Designing an antibody Fv against ribosomal protein uS17

A lysine stood out in this site, its charged tip held by antibody aspartates and its long stem lying against a tryptophan and an isoleucine. It belonged to our target, small ribosomal subunit protein uS17 from Gammaproteobacteria.

Target sequence: MGDVKRTMTGSVISLSGDKSRVALIQRTVKHKLVGKIMKRSSKIRFHDEQNSSKLGDKVKIKETRPISKTKSWELVEIVQSAKGDVS

Starting Fv: VH: QVQLQQSGAEVKKPGESLKISCEASGYTFTSYWIGWVRQMPGKGLEWMGIIDPKDSDTRYSPPFQGQVTITADRSITTAYLEWSSLKASDTAMYYCARNGVPESFGTLGPWGQGTLVTVSS VL: DIQMTQSPDSLAVSLGERATINCESSQTREEDDFDDDAVAWYQQKPGQPPKLLISWADIRASGVPDRFSGSGSGTSFTLTISSLQAEDVAVYYCQQLRDEPYTFGQGTRLEIK

A model of the two together, with the target as the first chain:
Amino acid sequence: MGDVKRTMTGSVISLSGDKSRVALIQRTVKHKLVGKIMKRSSKIRFHDEQNSSKLGDKVKIKETRPISKTKSWELVEIVQSAKGDVS
Amino acid sequence: QVQLQQSGAEVKKPGESLKISCEASGYTFTSYWIGWVRQMPGKGLEWMGIIDPKDSDTRYSPPFQGQVTITADRSITTAYLEWSSLKASDTAMYYCARNGVPESFGTLGPWGQGTLVTVSS
Amino acid sequence: DIQMTQSPDSLAVSLGERATINCESSQTREEDDFDDDAVAWYQQKPGQPPKLLISWADIRASGVPDRFSGSGSGTSFTLTISSLQAEDVAVYYCQQLRDEPYTFGQGTRLEIK
């Protein structure tokens, strides 16, 4: 199987370095005690080999390893360019 | 550039109604949530709540639920904070602020200049 | 509700010296793959609205001088000003962004010694 287990969509919030970016993603979590569906935002560092994504871009990223606390992510595509809206 | 222009200072009596405004410009209004923050004289910041202007989805911090109403008017890119019956304890500076990330809960910035509301007998 | 407790309540630091402000969160650590770093820092100068300094524990906002840095994860977070400038006199607030209501810390007043 060559597919990555998870993909996510988020906004680029940092150009953290050469070929390195940080995205903010929204995810849904379930409260363990009451079962209430909650929304959380999380920061994910991802690899951008071509340095193609810019601040505020909406990007799709994929996990390069299925399960790991040290797992890495990489850019799949730029879903939407920011067009200068980012503060 | 992104700007949030708030309505001017208000001096009111207990029991009166009030609606203050936050006019947004320089960005796509429906793409970012807008939050309201209270700062009582000499005190810190209190998160009051937020609204998604796209669909008016509104969230309140518990102390403010039922005490104020947050609304938005997309046609004039303006958010509002409203009291139906002011109390002296509502005396404070009120800030609006845009979320920093599109279509997500997040940091607050940029901020409006603040609206001072004074409620006294 | 998650409470954010800042320390110290106030501090005085000499020009050019390091200032350190701490923020403790009452949140519990999540058992998932994502960091517990949903914290922002704000600066409020006298007579002005707050200004975003740091997002998500360690990401400096646009236009913020690099003498400002943030660190921490889990329940303990730190704002550091590496070389204090006169214009840094302000009250500093942390804010948690994990769960509604998105509460602020009580503030830390920073003054020049």
């Amino acid at each position: 199987m060559g597919d990555v287990k998870r993909t996510m969509t988020g906004s680029v919030i940092s150009l953290s370095g050469d070929k390195s970016r940080v995205a903010l993603i929204q995810r849904t979590v379930k409260h363990k005690l009451v079962g209430k569906i909650m929304k959380r935002s999380s920061k994910i560092r991802f690899h951008d080999e071509q340095n193609s994504s810019k601040l505020g871009d909406k990007v799709k990223i994929k996990e390069t390893r299925p399960i790991s606390k040290t797992k890495s992510w990489e850019l799949v595509e730029i879903v939407q360019s920011a067009k200068g809206d980012v503060s | 550039q992104v700007q949030l222009q708030q309505s001017g200072a208000e001096v009111k009596k207990p029991g009166e109604s009030l609606k203050i405004s936050c006019e947004a410009s320089g960005y796509t209004f429906t793409s970012y949530w807008i939050g309201w923050v209270r700062q009582m004289p000499g005190k810190g910041l209190e998160w009051m709540g937020i609204i998604d202007p796209k669909d008016s989805d509104t969230r309140y911090s518990p102390p403010f639920q039922g005490q104020v109403t947050i609304t938005a008017d997309r046609s004039i890119t303006t958010a509002y904070l409203e009291w139906s019956s002011l109390k002296a304890s509502d005396t404070a500076m009120y800030y609006c602020a845009r979320n920093g990330v599109p279509e997500s809960f997040g940091t607050l910035g940029p901020w409006g200049q603040g609206t001072l509301v004074t409620v006294s007998s | 509700d998650i409470q954010m407790t800042q320390s110290p309540d106030s501090l005085a630091v000499s020009l050019g010296e390091r200032a350190t402000i701490n923020c403790e969160s009452s949140q519990t650590r999540e058992e998932d793959d994502f960091d517990d770093d949903a914290v922002a820092w704000y600066q409020q100068k006298p007579g002005q609205p707050p200004k975003l300094l740091i997002s998500w524990a360690d990401i400096r906002a646009s236009g913020v001088p690099d003498r400002f840095s943030g660190s921490g994860s889990g329940t303990s977070f730190t704002l550091t000003i590496s070389s204090l400038q006169a214009e840094d006199v302000a009250v500093y607030y942390c804010q948690q962004l994990r769960d509604e209501p998105y509460t602020f810390g009580q503030g830390t007043r920073l003054e020049i010694k």

Every structure and change in binding here was predicted, and none was measured. Antibody residues carry VH or VL and are numbered sequentially along each chain; all others are the target's.

That lysine was Lys43, and its partners were VL Asp37, VL Asp58, VL Trp56 and VL Ile59. Other VL carboxylates met Arg27 and Arg40, while CDR-H3 rested on Leu24 and Gln26. This design was our initial parent sequence.

1. We began with VH Asp57 to Glu, VH Gly100 to Arg and VL Arg98 to Gln, and predicted affinity was about unchanged. VH Arg100 hydrogen-bonded to the backbone of Ile13 and Ser87, while VL Gln98 shed both a like-charge encounter and a backbone hydrogen bond with Arg40. The pose shifted, and VL Glu30 lost its salt bridge to Arg40. Gains and losses may have cancelled, and the parent sequence stayed.

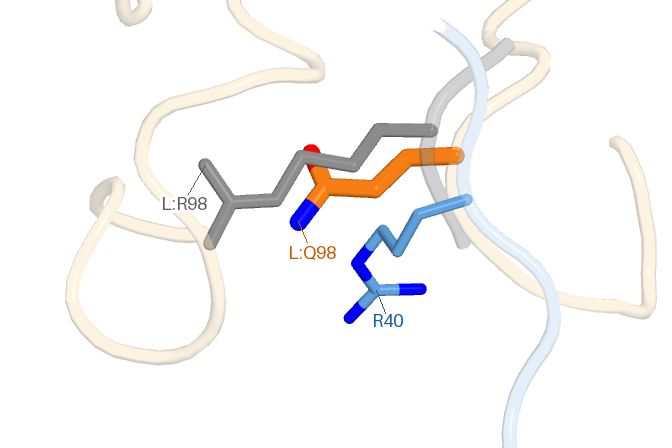
VL Arg98 to Gln beside Arg40, with the old side chain gray, the new one orange and the target blue. Throughout, dashed lines are the polar contacts of just the one model drawn; some don't hold up in repeat predictions, and the text doesn't count them.

2. The variant with VL Asp32 to Val, VL Ser62 to Ala and VL Arg98 to Leu came out behind in the prediction. Valine could not keep the salt bridge to Arg27, and leucine only grazed Arg40. VL Arg29 also ended up near both target arginines, so a poorer charge match was a plausible cause.

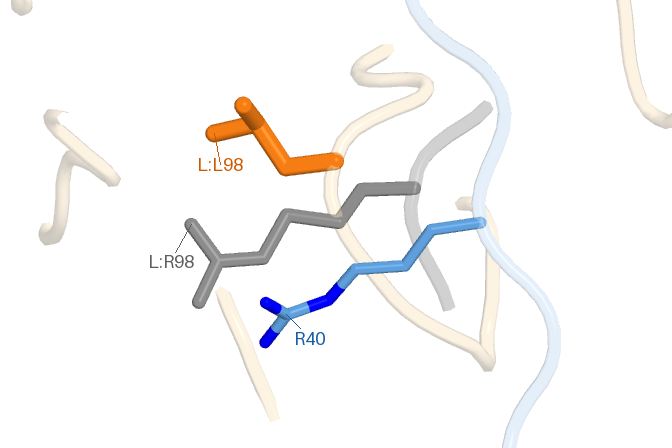
VL Arg98 to Leu, next to Arg40.

3. VH Thr107 to Val and VL Ser62 to Gln were predicted to be tolerated, without a gain. Neither VH side chain held the target, and the glutamine, like the serine, merely brushed Ser87. CDR-H3 gained packing on Gly10, Ser11 and Ile13 but lost some on Gln26. Neither swap was kept.

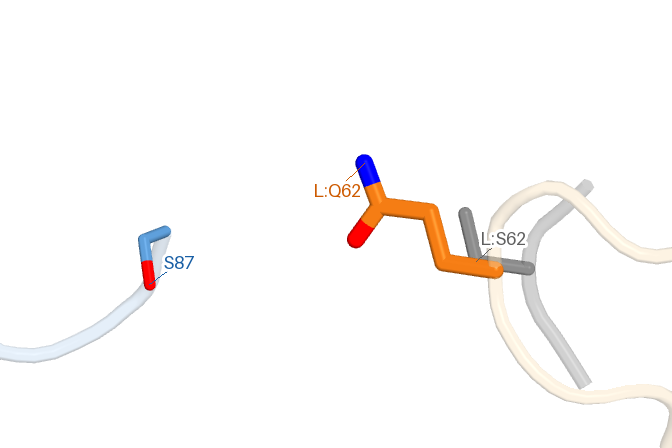
VL Ser62 to Gln, near Ser87.

4. With VH Gly100 to Thr and VH Phe105 to Trp, the variant ranked about level with the parent sequence, which stood. The larger ring lay against Gln26, Lys39 and Arg40, where phenylalanine had made little contact. But the pose moved, and salt bridges from VL to Arg27 and Arg40 broke, perhaps offsetting the new packing.

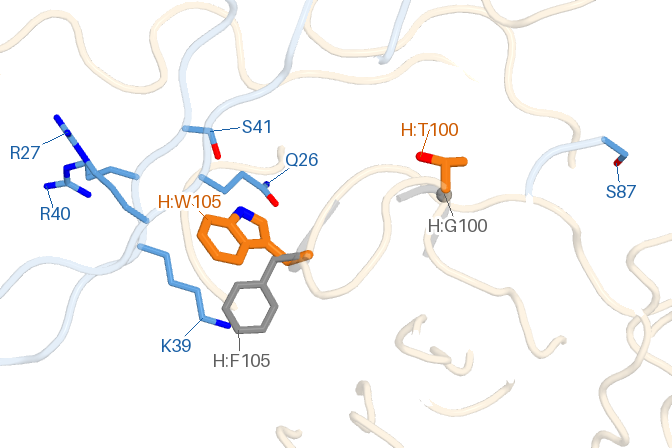
VH Phe105 to Trp and VH Gly100 to Thr, with Gln26, Lys39, Arg40 and Ser87.

5. Combining VH Tyr27 to Asp, VH Ser104 to Arg and VL Asp99 to Met made binding far less likely, by the model. No reliable complex emerged, so we could reason only from the old contacts. VL Asp99 had paired with Arg40, and VH Ser104 had rested on Gln26. Removing an acid and adding an arginine near this basic patch could both have hurt.

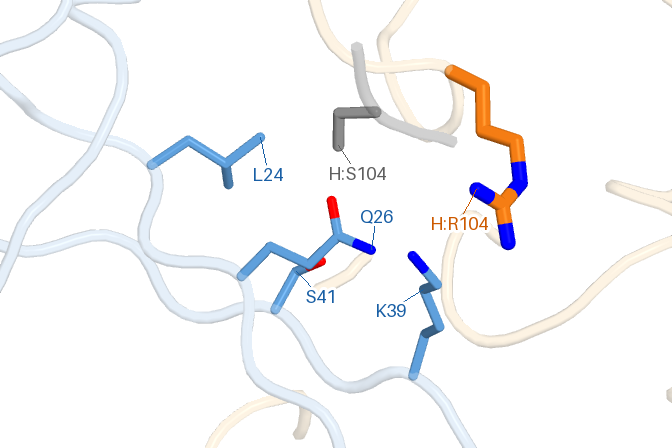
VH Ser104 to Arg, among Leu24, Gln26, Lys39 and Ser41.

6. Next came VH Arg98 to Thr, VL Asp37 to Pro and VL Arg98 to Lys, and predicted affinity was far lower. The Fv could not be placed with confidence. Proline removed a carboxylate that had held Lys43 and may have distorted CDR-L1, although either arginine swap could have contributed.

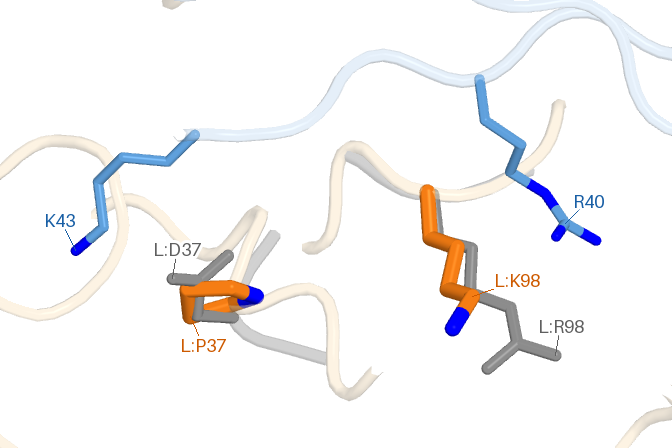
VL Arg98 to Lys and VL Asp37 to Pro, laid onto the parent pose beside Arg40 and Lys43.

7. VH Ser104 to Thr, VH Gly109 to Ser and VL Trp56 to Thr together ranked far lower. The tryptophan had spread across Ile13, Leu24, Ser41 and Lys43, a surface much too broad for threonine to cover. That loss seemed the likeliest cause, but it was not tested alone and the pose was uncertain.

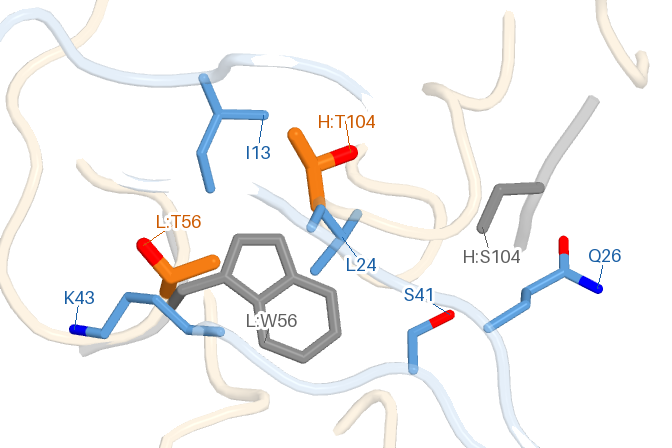
VL Trp56 to Thr and VH Ser104 to Thr, overlaid on the parent pose with Ile13, Leu24, Gln26 and Lys43.

8. The swaps VL Asp32 to Glu, VL Phe34 to Tyr and VL Arg98 to Phe were predicted to be severely damaging. The parent's VL Phe34 had nestled among Met8, Arg27, Ser42 and Ile44, where an added hydroxyl might not fit. The other swaps altered partners of Arg27 and Arg40, and no dependable structure separated these effects.

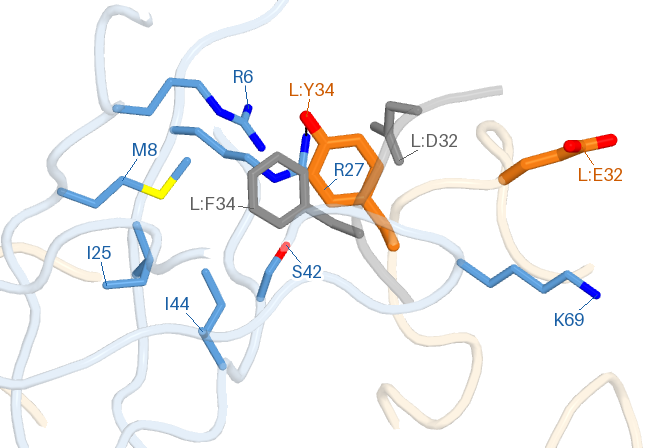
VL Phe34 to Tyr and VL Asp32 to Glu, with Met8, Arg27, Ser42 and Ile44.

9. Pairing VH Tyr27 to Ile with VL Phe34 to Tyr put the variant far behind in the prediction, with no settled pose. VH Tyr27 had only skimmed Asp85, so suspicion fell again on the added hydroxyl, though a change in CDR-H1 shape remained possible.

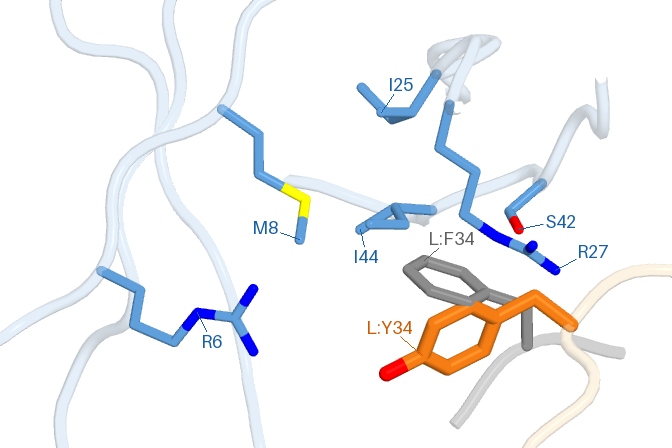
VL Phe34 to Tyr, among Met8, Ile25, Arg27, Ser42 and Ile44.

10. For VH Pro102 to Phe with VL Arg98 to Tyr, predicted affinity was much lower. The proline had scarcely met Ser11 but may have braced CDR-H3, and the arginine had made a backbone hydrogen bond with Arg40. Without a trustworthy pose, either swap could have been responsible.

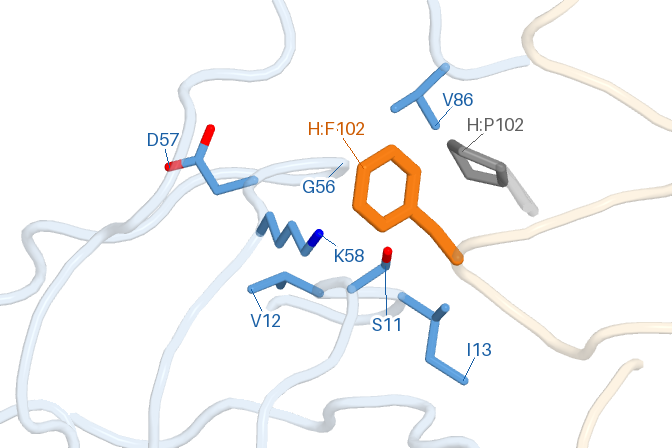
VH Pro102 to Phe, set onto the parent pose near Ser11, Ile13 and Lys58.

11. A variant carrying VH Ser31 to Asp, VH Val101 to Thr and VL Arg98 to Lys was far less likely to bind, by the model. Its placement was unresolved. Threonine brought a polar group where valine had touched the hydrophobic Leu24, a possible penalty, while lysine kept a positive charge at the position facing Arg40.

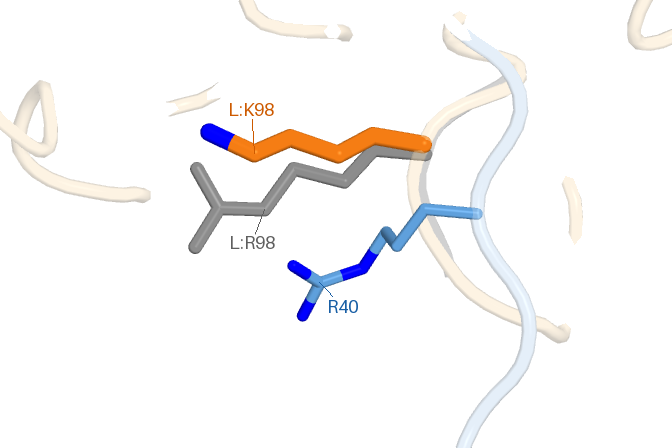
VL Arg98 to Lys, superimposed on the parent pose beside Arg40.

12. VH Tyr32 to Thr plus VL Arg98 to Leu ranked much lower and gave no convincing complex. The tyrosine had made only glancing contact with Asp85 and Val86, and glutamine had replaced VL Arg98 without net cost in variant 1. The contacts did not explain so large a drop.

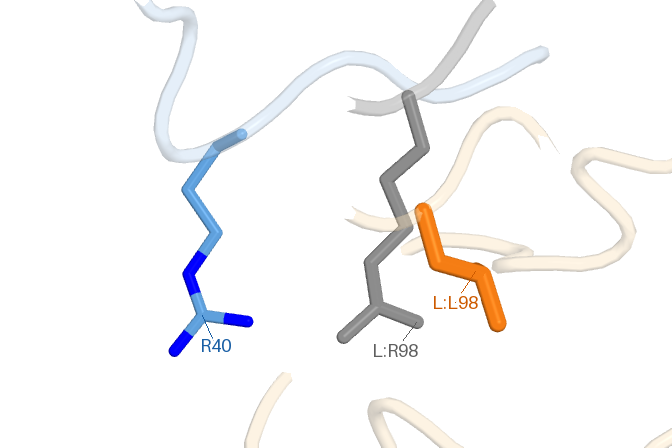
VL Arg98 to Leu, shown with Arg40.

13. Within CDR-H3, VH Arg98 to Pro and VH Gly100 to Asn were predicted to be highly damaging. Neither original residue had gripped the target, and no clear pose was found. Since VH position 100 had accepted larger side chains before, proline disturbing the base of the loop was the more natural inference.

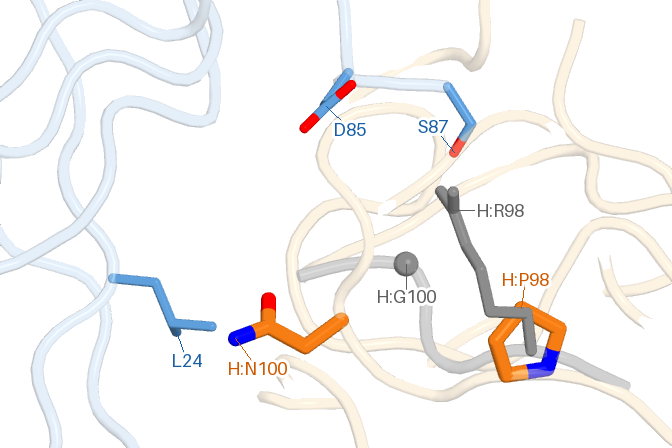
VH Gly100 to Asn and VH Arg98 to Pro, laid onto the parent pose with Leu24, Asp85 and Ser87.

14. After VH Val101 to Phe and VH Glu103 to Thr, the design came out far behind in the prediction. A bulky ring may have crowded the place where valine met Leu24, and threonine removed a negative charge lying loosely near Gln26 and Lys58. The pose was too doubtful to tell which mattered.

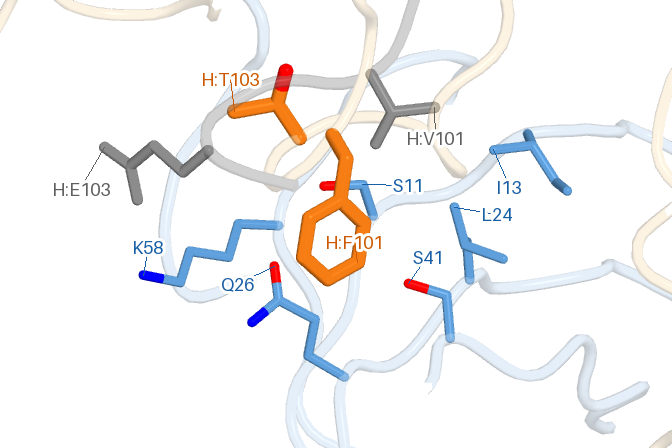
VH Val101 to Phe and VH Glu103 to Thr, overlaid on the parent pose near Leu24, Gln26 and Lys58.

15. With VH Gly100 to Arg, VH Phe105 to Leu and VL Phe34 to Asp, predicted affinity was higher, and this became the parent sequence. VL Asp34 traded aromatic packing for a salt bridge to Arg27. VH Arg100 hydrogen-bonded to the backbone of Ile13 and Ser87, beyond glycine's reach, while VH Leu105 made no lasting contact. The pose shifted, bringing VH Tyr27 onto Asp85 and VH Tyr32 onto Val86, and moving VH Val101 from Leu24 to Ile13. The same arginine had made those bonds in variant 1 without a net gain, so the benefit may have depended on the combination.

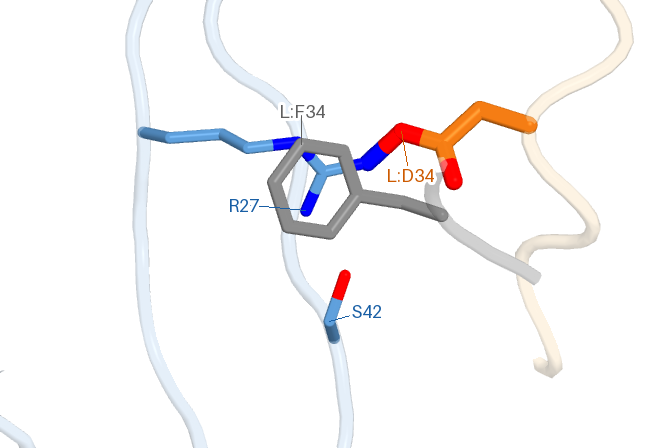
VL Phe34 to Asp beside Arg27 and Ser42, with the old binder laid onto the new pose.

16. On that background, VL Glu31 to Asp and VL Ser62 to Gln were predicted to be advantageous, and both were carried forward. Neither acid at VL position 31 engaged the target in this pose. VL Gln62 kept serine's packing on Ser87, reached Leu55 and added a backbone-to-backbone hydrogen bond with Ser87. The glutamine had only brushed the target in variant 3, suggesting that the shifted pose made it useful, though its effect was not isolated.

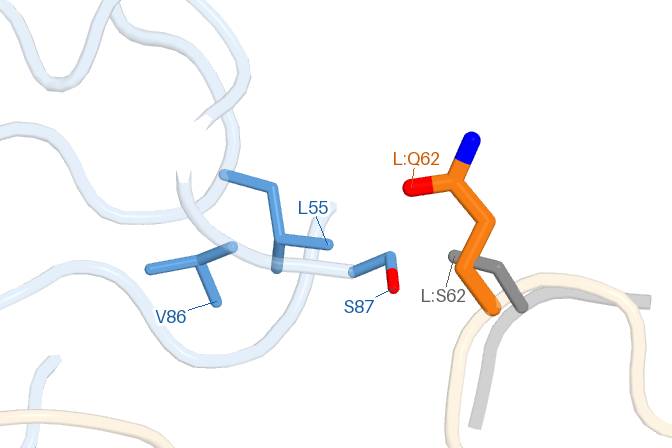
VL Ser62 to Gln, with Leu55, Val86 and Ser87.

17. VH Glu103 to Ser with VL Asp32 to Asn ranked far lower than the updated parent sequence and was dropped. The glutamate had lain against Gly10, Ser11, Leu24 and Gln26, hydrogen-bonding to Ser11 and, through its backbone, to Ser41. The short serine managed only a hydrogen bond to Gln26, and VH Arg100 and VH Val101 lost their hold on Ile13. VL position 32 had no stable contact before or after, which pointed to the VH swap.

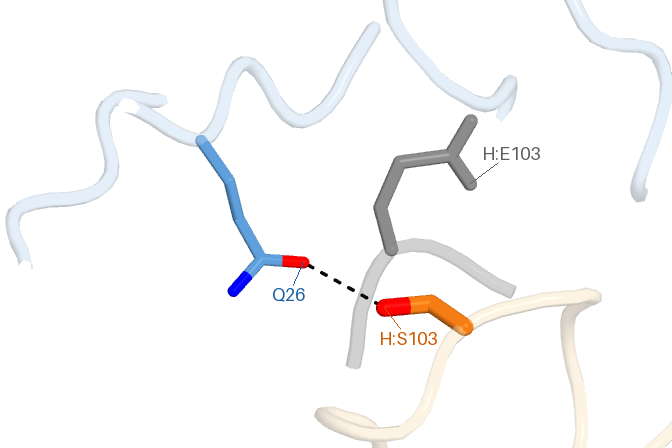
VH Glu103 to Ser near Gln26, with the old binder placed on the new pose.

The best design overall was variant 16, whose predicted affinity was far higher than the starting design's, with a confidently modelled interface. It carried VH Gly100 to Arg, VH Phe105 to Leu, VL Glu31 to Asp, VL Phe34 to Asp and VL Ser62 to Gln.

Final Fv: VH: QVQLQQSGAEVKKPGESLKISCEASGYTFTSYWIGWVRQMPGKGLEWMGIIDPKDSDTRYSPPFQGQVTITADRSITTAYLEWSSLKASDTAMYYCARNRVPESLGTLGPWGQGTLVTVSS VL: DIQMTQSPDSLAVSLGERATINCESSQTREDDDDDDDAVAWYQQKPGQPPKLLISWADIRAQGVPDRFSGSGSGTSFTLTISSLQAEDVAVYYCQQLRDEPYTFGQGTRLEIK

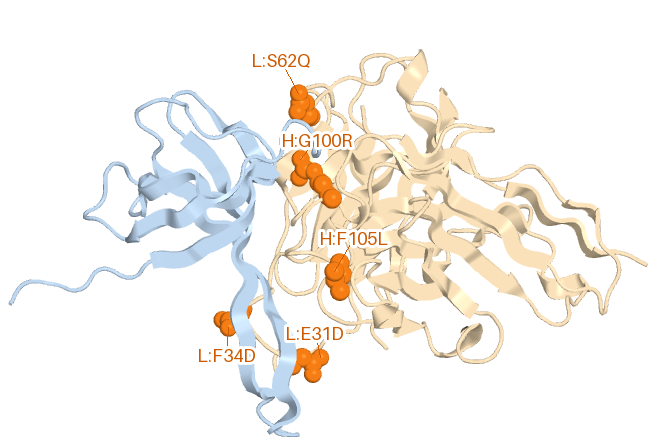
The whole final complex, with the target pale blue, the binder pale orange and side chains that differ from the start as orange spheres.

So what did this target want? The predictions favored carboxylates facing its basic strands: VL Asp34 at Arg27, VL Asp35 and VL Asp99 at Arg40, and VL Asp37 and VL Asp58 at Lys43. Beside these they favored hydrophobic cover, with the broad VL Trp56 over Leu24 and Lys43, and VL Ile59 and the compact VH Val101 on Ile13. Long polar side chains supplied reach, VH Glu103 to Ser11, VH Arg100 to the backbone of Ile13 and Ser87, and VL Gln62 to Leu55, while the rings of VH Tyr27 and VH Tyr32 held the tail around Asp85.

The predictions disfavored variants that removed salt-bridging acids, shrank VL Trp56 or VH Glu103, put tyrosine at VL position 34, or added or removed loop prolines. No variant replacing VL Arg98 came out ahead, despite its closeness to Arg40. Because swaps always came in groups, each of these cautions remained an inference.